RimI from Jannaschia is annotated as an enzyme that acetylates ribosomal protein S18. The sequence used here may cover just one domain of it.

Target sequence: MIRPATSADRTAIRDLHLASWRDSYGAELSADYLRDTLPAAMDEKWSARTFGAPELTLVAYTDTEMTGFACALTDRDPPLIDNLHVRPELRGGGTGGKLLAAMKVALREAGFVRAYLTVLESNPRALAFYLAQGGVDEGPVDDIMVGHVVKARRIGFDLCS

The binder was a 63-residue minibinder, starting from this sequence: SMYDVLKAIADKLDPEGRYQLAIAIIRVLYENPEAAAALSEEDREDARRMLDELLKKYGRDPQ

Computed backbone of the complex, before any changes:
């Protein structure tokens, strides 16, 4: 089941985001950072989120367990899909595709015709996933991860096709 | 001031350009010790202030 998030989902989202980063970014971030610093950084990030415009956040549940979430920022032009994460042990089971499809619908219903995101060049699984979901590689961009400049690809989505 | 100069530049850019300005500031302040040392402490603080504002408004998480 996929639905809009509320502030009651904050802790589950924060925990899932933390688990996803610990699983995905061991090559980019030190083990010490992932263990010792990232938890407080995730607390700060999710404490600042209001779960209302311009944030658009969706959660996926199986029974009472959150399996994934996605967030877009609609004060960007075009809107930015800021995050999409699935519980690491459940990746490849279709939850990510369902979350992205639901986000595209939600953004279109909010009146947007395009969206974008960026993918680290060091994350070819994510790149392949977004291309398979109809994203278009719009070229290289520089990006920022934990205060450091990194190389990424801009991926665009047409929400009206 | 350095802040006013950077703000004037940012105001002429689109949102992606404003994010790229933030990246340029990071490179000067944190990845180029000679460039950072050439600035006064007041200019470095102005640049940090602009960086924080740009990241709050135009920042993103790559995936």
């Amino acid at each position: 089941m996929i639905r809009p998030a509320t502030s009651a989902d904050r802790t589950a989202i924060r925990d899932l985001h933390l688990a996803s980063w610990r699983d995905s970014y061991g090559a980019e971030l030190s083990a010490d950072y992932l263990r010792d610093t990232l938890p407080a950084a995730m607390d700060e990030k999710w404490s600042a989120r209001t779960f209302g415009a311009p944030e658009l956040t969706l959660v996926a549940y199986t029974d009472t367990e959150m399996t994934g979430f996605a967030c877009a920022l609609t004060d960007r032009d075009p809107p930015l899909i800021d995050n999409l994460h699935v519980r690491p042990e459940l990746r490849g089971g279709g939850t990510g595709g369902k979350l992205l499809a639901a986000m595209k619908v939600a953004l279109r219903e909010a009146g947007f015709v395009r969206a974008y995101l960026t993918v680290l060049e060091s994350n070819p699984r994510a790149l392949a996933f977004y291309l398979a979901q109809g994203g278009v590689d719009e070229g290289p961009v520089d990006d920022i991860m934990v205060g450091h400049v990194v190389k990424a690809r801009r991926i665009g989505f047409d929400l009206c096709s | 001031s350095m802040y006013d100069v950077l703000k004037a530049i940012a105001d002429k850019l689109d949102p992606e350009g404003r994010y790229q300005l933030a990246i340029a500031i990071i490179r000067v302040l944190y990845e180029n010790p000679e460039a950072a040392a050439a600035l006064s402490e007041e200019d470095r603080e102005d640049a940090r202030r602009m960086l924080d504002e740009l990241l709050k408004k135009y920042g993103r998480d790559p995936q």

The site included a strand-and-loop stretch of the target from Asp142 to Val150, along with Arg76, Tyr130 and strand residues around Leu80 and Thr118. The binder met it mainly with its second helix and C-terminal tail. All structures and outcomes described here were computed, and none was measured in an experiment.

## Lys56→Leu

Lys56, in the binder's fourth helix, only grazed the target's Arg76. The predicted effect of Lys56→Leu on binding was neutral, and the starting design remained the current lead. Leucine found no lasting contact, suggesting that this position contributed little with either side chain.

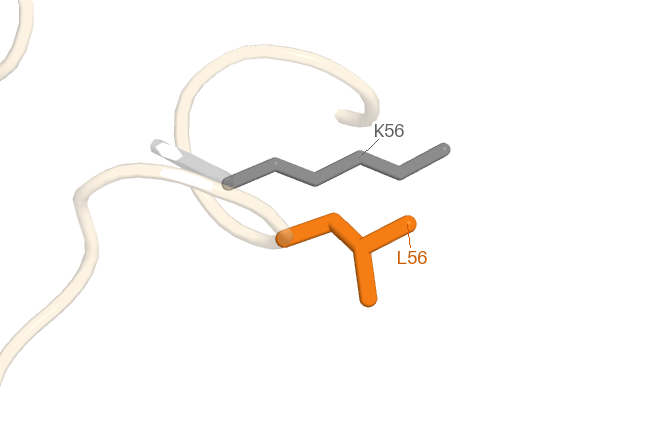
Lys56→Leu, with the old side chain in gray and the new in orange; target residues, blue in these close-ups, are too distant to appear here. These views use one predicted model apiece and draw its polar contacts as dashes; the discussion ignores those that don't recur across predictions.

## Glu16→Asp

Glu16, in the binder's second helix, formed a salt bridge with the target's Arg154. Glu16→Asp rendered the binder more potent in the prediction, and this design became the current lead.

Aspartate, one carbon shorter, switched partners to pack and form a salt bridge with the target's Arg76. Farther along the helix, Ile26 reached the target's Gly147 and Glu31 engaged its Val149. The shorter side chain may have let the whole helix settle more comfortably.

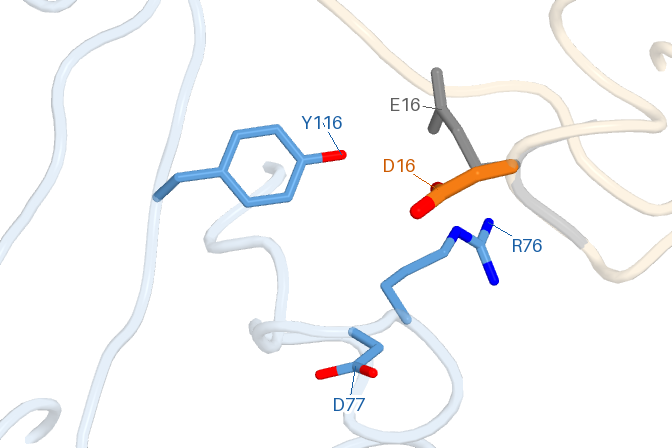
Glu16→Asp beside the target's Arg76, Asp77 and Tyr116, with the old binder laid onto the new pose.

## Tyr58→Phe and Gln63→Asp

Tyr58, in the fourth helix, brushed the target's Arg76. Gln63, the binder's last residue, hydrogen-bonded to the target's Tyr130 and to the backbone of Ile81, Thr118 and Leu120. Carrying both substitutions, the binder was predicted to bind less well than the current lead, which stayed.

Phe58 remained peripheral, while Asp63 lost the glutamine's network and only skimmed the target's Tyr25. A dislodged tail is a plausible cause, although neither substitution was tried alone.

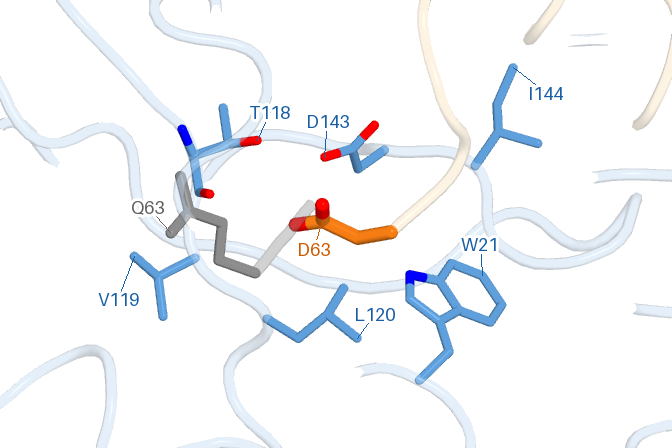
Gln63→Asp with target residues including Trp21, Thr118 and Leu120, the old binder laid onto the new pose.

## Arg60→Lys

Arg60, in the binder's tail, packed against the target's Leu80, hydrogen-bonded to Tyr116 and formed a salt bridge with Asp143, while lying near the like-charged Arg76. Arg60→Lys was computed to be neutral for binding and was not kept. Lysine preserved the Leu80 packing and the salt bridge, so a long, positive side chain apparently sufficed without the Tyr116 bond.

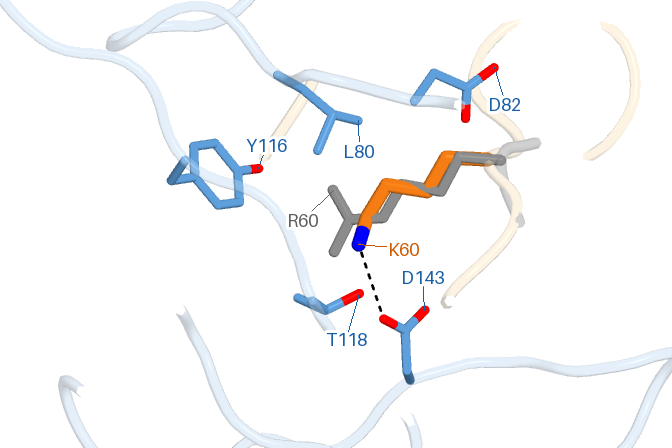
Arg60→Lys among target residues including Leu80, Tyr116 and Asp143.

## Pro15→Asn and Arg60→Asn

Pro15, in the second helix, rested against the target's Arg76, and Arg60 reached its Leu80, Tyr116 and Asp143. Together, these substitutions made the binder far less potent in the prediction, and both were dropped.

The binder could no longer be placed reliably, leaving no new contacts to interpret. Asparagine lacks both proline's rigidity and arginine's reach and charge, so either change could have mattered.

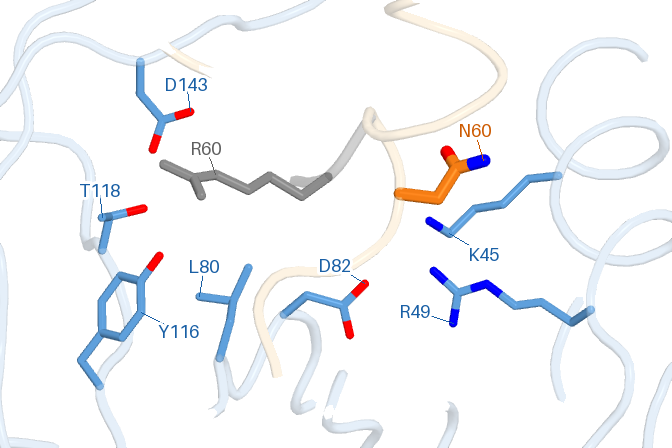
Arg60→Asn laid onto the earlier design's pose, near the target's Leu80, Tyr116 and Asp143.

## Glu31→Lys

Glu31, in the second helix, packed against the target's Val149 and hydrogen-bonded to its backbone. With Glu31→Lys, modelled binding was severely impaired, and the current lead stood.

Lysine hardly reached Val149, and the binder's Ile26 lost touch with the target's Gly147. A carboxylate can accept a backbone hydrogen bond where lysine cannot, and the swap may have loosened this end of the helix.

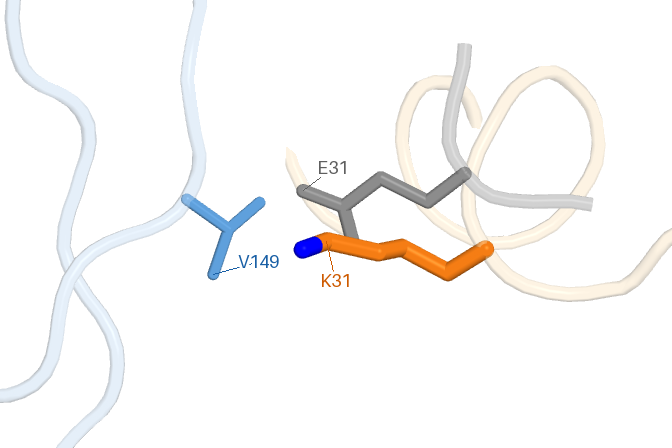
Glu31→Lys next to the target's Val149.

## Ile26→Phe and Tyr58→Leu

The binder's Ile26 nestled against the target's Ile144, Gly147 and Val149, whereas Tyr58 had only a glancing contact with Arg76. The predicted effect of the pair was highly unfavorable, and neither was retained.

No dependable binding arrangement emerged. Phenylalanine may have been too bulky for this patch, or leucine may have disturbed the binder's own packing; the paired change cannot separate these possibilities.

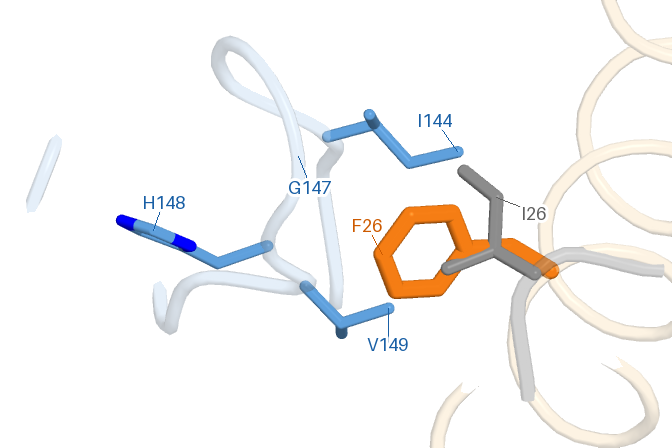
Ile26→Phe with the target's Ile144, Gly147, His148 and Val149.

## Asp16→Asn

The binder's Asp16 packed and formed a salt bridge with the target's Arg76. Asp16→Asn left predicted potency about the same, so aspartate stayed.

Asparagine made no persistent target contact, which suggests that the salt bridge was dispensable. The earlier gain over glutamate may have owed more to a short side chain than to the new charge pairing.

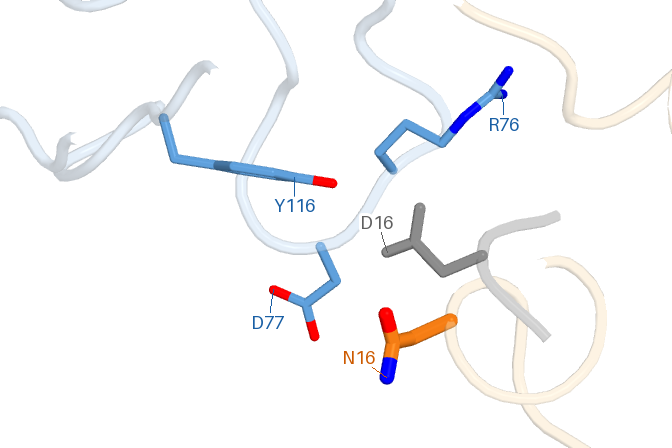
Asp16→Asn near the target's Arg76, Asp77 and Tyr116.

## Tyr19→His

Tyr19, in the second helix, packed against the target's Asp143 and Ile144, hydrogen-bonding to the former and to the backbone of the latter. Carrying Tyr19→His, the binder improved in predicted binding and became the current lead.

Histidine kept the packing and the Asp143 bond but gave up the bond to Ile144. Its smaller ring may have made room for the binder's Leu55, which now packed on Ile144. Some contacts disappeared elsewhere, including Glu31's hydrogen bond to the target's Val149.

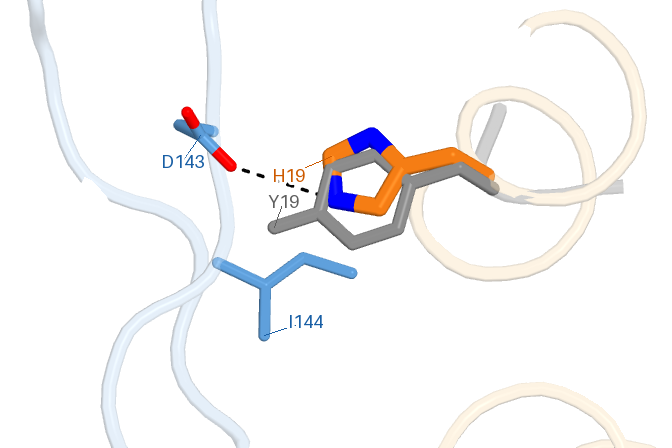
Tyr19→His against the target's Asp143 and Ile144.

## Gln63→Leu

The binder's Gln63 packed against the target's Asn83 and Tyr130 and hydrogen-bonded to Ile81 and Tyr130, while its backbone paired with Thr118 and Leu120. Gln63→Leu was neutral for modelled binding and was not adopted.

Leucine preserved the packing and backbone pairing and also touched the target's Leu117. That extra hydrophobic contact may have offset the lost bonds to Ile81 and Tyr130.

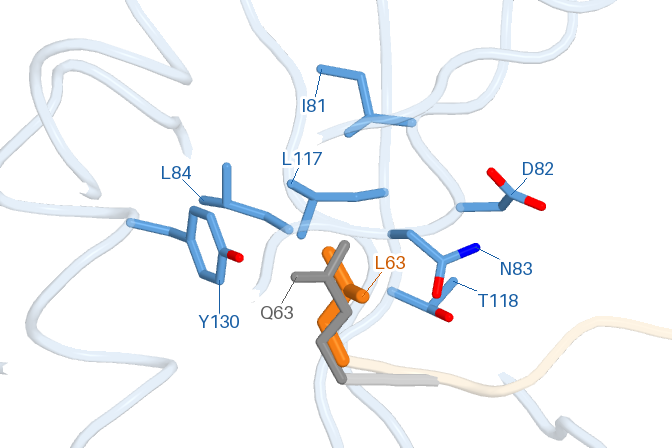
Gln63→Leu among target residues including Asn83, Leu117 and Tyr130.

## Glu31→Arg

In the current lead, Glu31 simply packed against the target's Val149. Glu31→Arg lowered the binder's predicted potency and was set aside.

Arginine made only faint contact with Val149, and the binder's Arg27 lost its packing there too. As with lysine, a positive charge one helical turn from Arg27 may have unsettled both side chains.

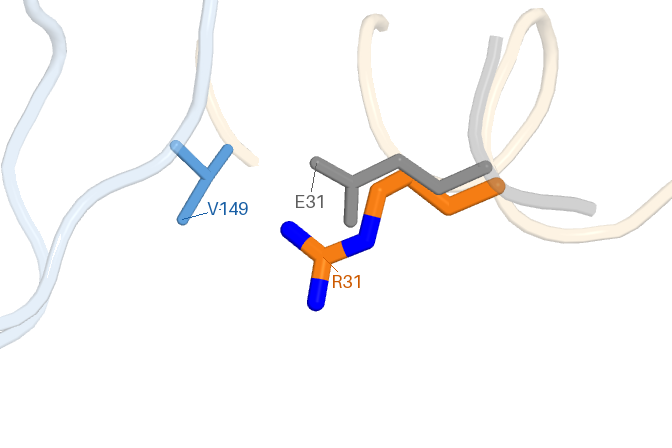
Glu31→Arg beside the target's Val149.

## Asp16→Phe

The binder's Asp16 still paired with the target's Arg76 and now also hydrogen-bonded to Tyr116. With Asp16→Phe, the binder was expected to bind far more weakly, so the current lead was unchanged.

Phenylalanine held no stable target contact. Neither had asparagine, which was tolerated, so lost contacts alone do not explain the drop. A large, hydrophobic ring probably suited these polar surroundings poorly.

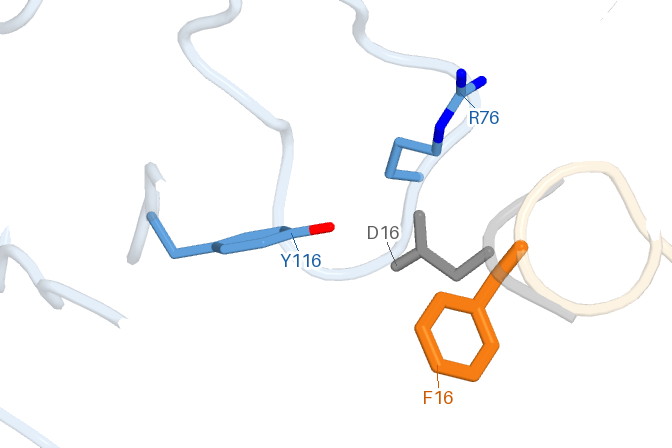
Asp16→Phe near the target's Arg76 and Tyr116.

## His19→Lys

The binder's His19 lay against the target's Asp143 and Ile144 and hydrogen-bonded to Asp143. The computed effect of His19→Lys was unfavorable for binding, and histidine stayed.

Lysine formed a salt bridge with Asp143 but lost the ring's packing, and the binder's Gln63 lost its backbone pairing with the target's Thr118 and Leu120. A ring, which tyrosine and histidine both supplied, seemed more useful here than a complementary charge.

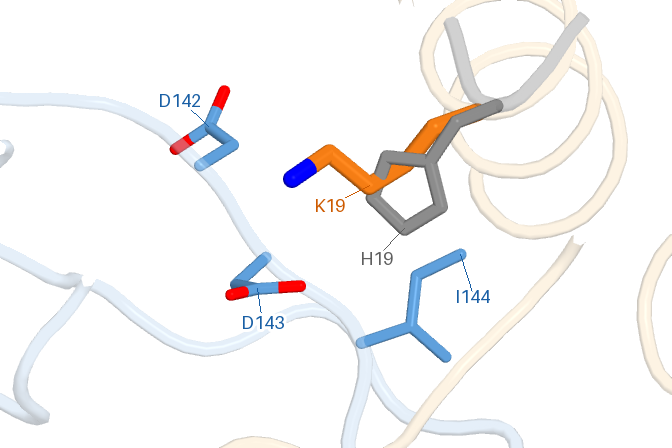
His19→Lys alongside the target's Asp142, Asp143 and Ile144.

## Gln63→Arg

Gln63 tied the binder's tail to the target's Ile81, Asn83, Thr118, Leu120 and Tyr130. Gln63→Arg made the binder less potent in the prediction and was not carried forward.

Arginine bonded to the backbone of Ile81 and Asp82 and still packed on Tyr130, but lost the Asn83 packing and the hydrogen bonds to Thr118 and Tyr130. Its length may have pulled the tail out of the position that glutamine and leucine both held.

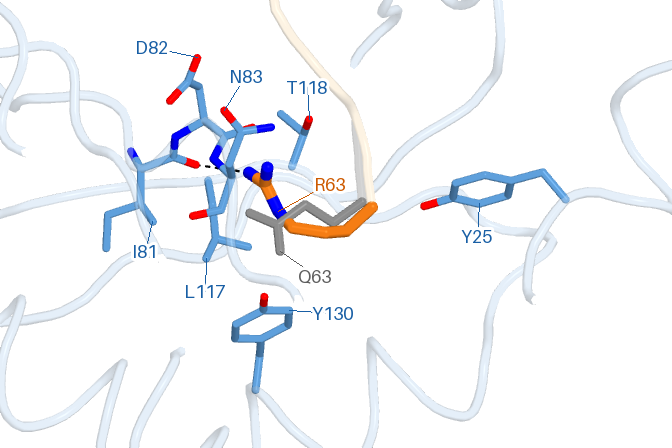
Gln63→Arg among target residues including Ile81, Asp82, Thr118 and Tyr130.

## Arg60→Phe

The binder's Arg60 packed against the target's Leu80 and hydrogen-bonded to Tyr116, still close to Arg76. Carrying Arg60→Phe, the binder was impaired in modelled binding, and the current lead held.

Phenylalanine left Leu80 and just brushed Asp143 and Ile144, while the binder's Gln63 lost its pairing with the target's Thr118. The rigid ring apparently could not follow the path of a flexible arginine or lysine.

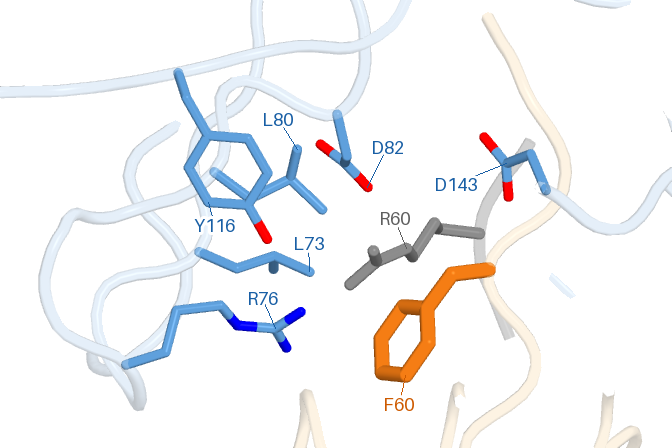
Arg60→Phe with target residues including Arg76, Leu80, Tyr116 and Asp143.

## Arg27→Lys and Met50→Phe

Arg27, in the second helix, formed a salt bridge with the target's Asp142 and packed against Val149. Met50, in the fourth helix, had no regular contact with the target. The pair was predicted to favor binding, and this design became the current lead.

Lys27 reproduced arginine's contacts and Phe50 stayed off the interface, so the contacts do not explain the gain. Phenylalanine might have firmed up the binder's own fold, but neither substitution can be credited alone.

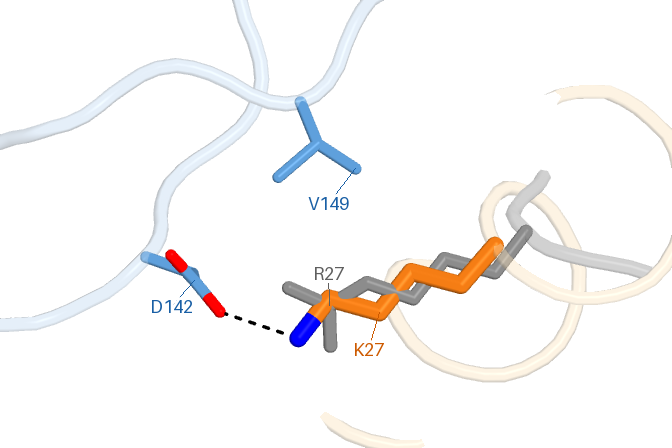
Arg27→Lys beside the target's Asp142 and Val149.

## What this target wants from a binder

The best design carried Glu16→Asp, Tyr19→His, Arg27→Lys and Met50→Phe. It was predicted to bind far better than the starting design, with a confidently modelled interface.

Final sequence: SMYDVLKAIADKLDPDGRHQLAIAIIKVLYENPEAAAALSEEDREDARRFLDELLKKYGRDPQ

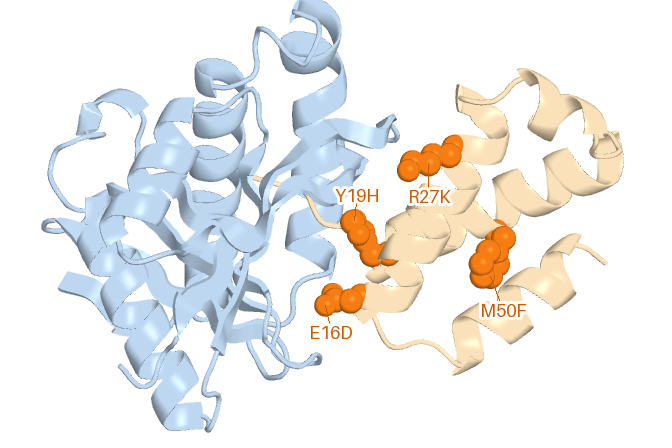
The final complex, with the target in pale blue, the binder in pale orange and side chains that differ from the start as orange spheres.

The predictions favor a helix laid along the target's Asp142 to Val149. On the binder, that means a short, polar residue at 16 and a compact ring that can hydrogen-bond at 19. Ile23, Ile26 and Leu55 supplied packing around the target's Ile144, although none was varied alone. A positive residue at 27 paired with the target's Asp142, and glutamate was preferred at 31.

In the binder's tail, the predictions favor arginine or lysine at 60, reaching the target's Leu80, and glutamine or leucine at 63, packed against its Tyr130 with the backbone paired to Thr118 and Leu120. They argue against phenylalanine at 16 or 60, lysine at 19, a positive charge at 31 and arginine at 63.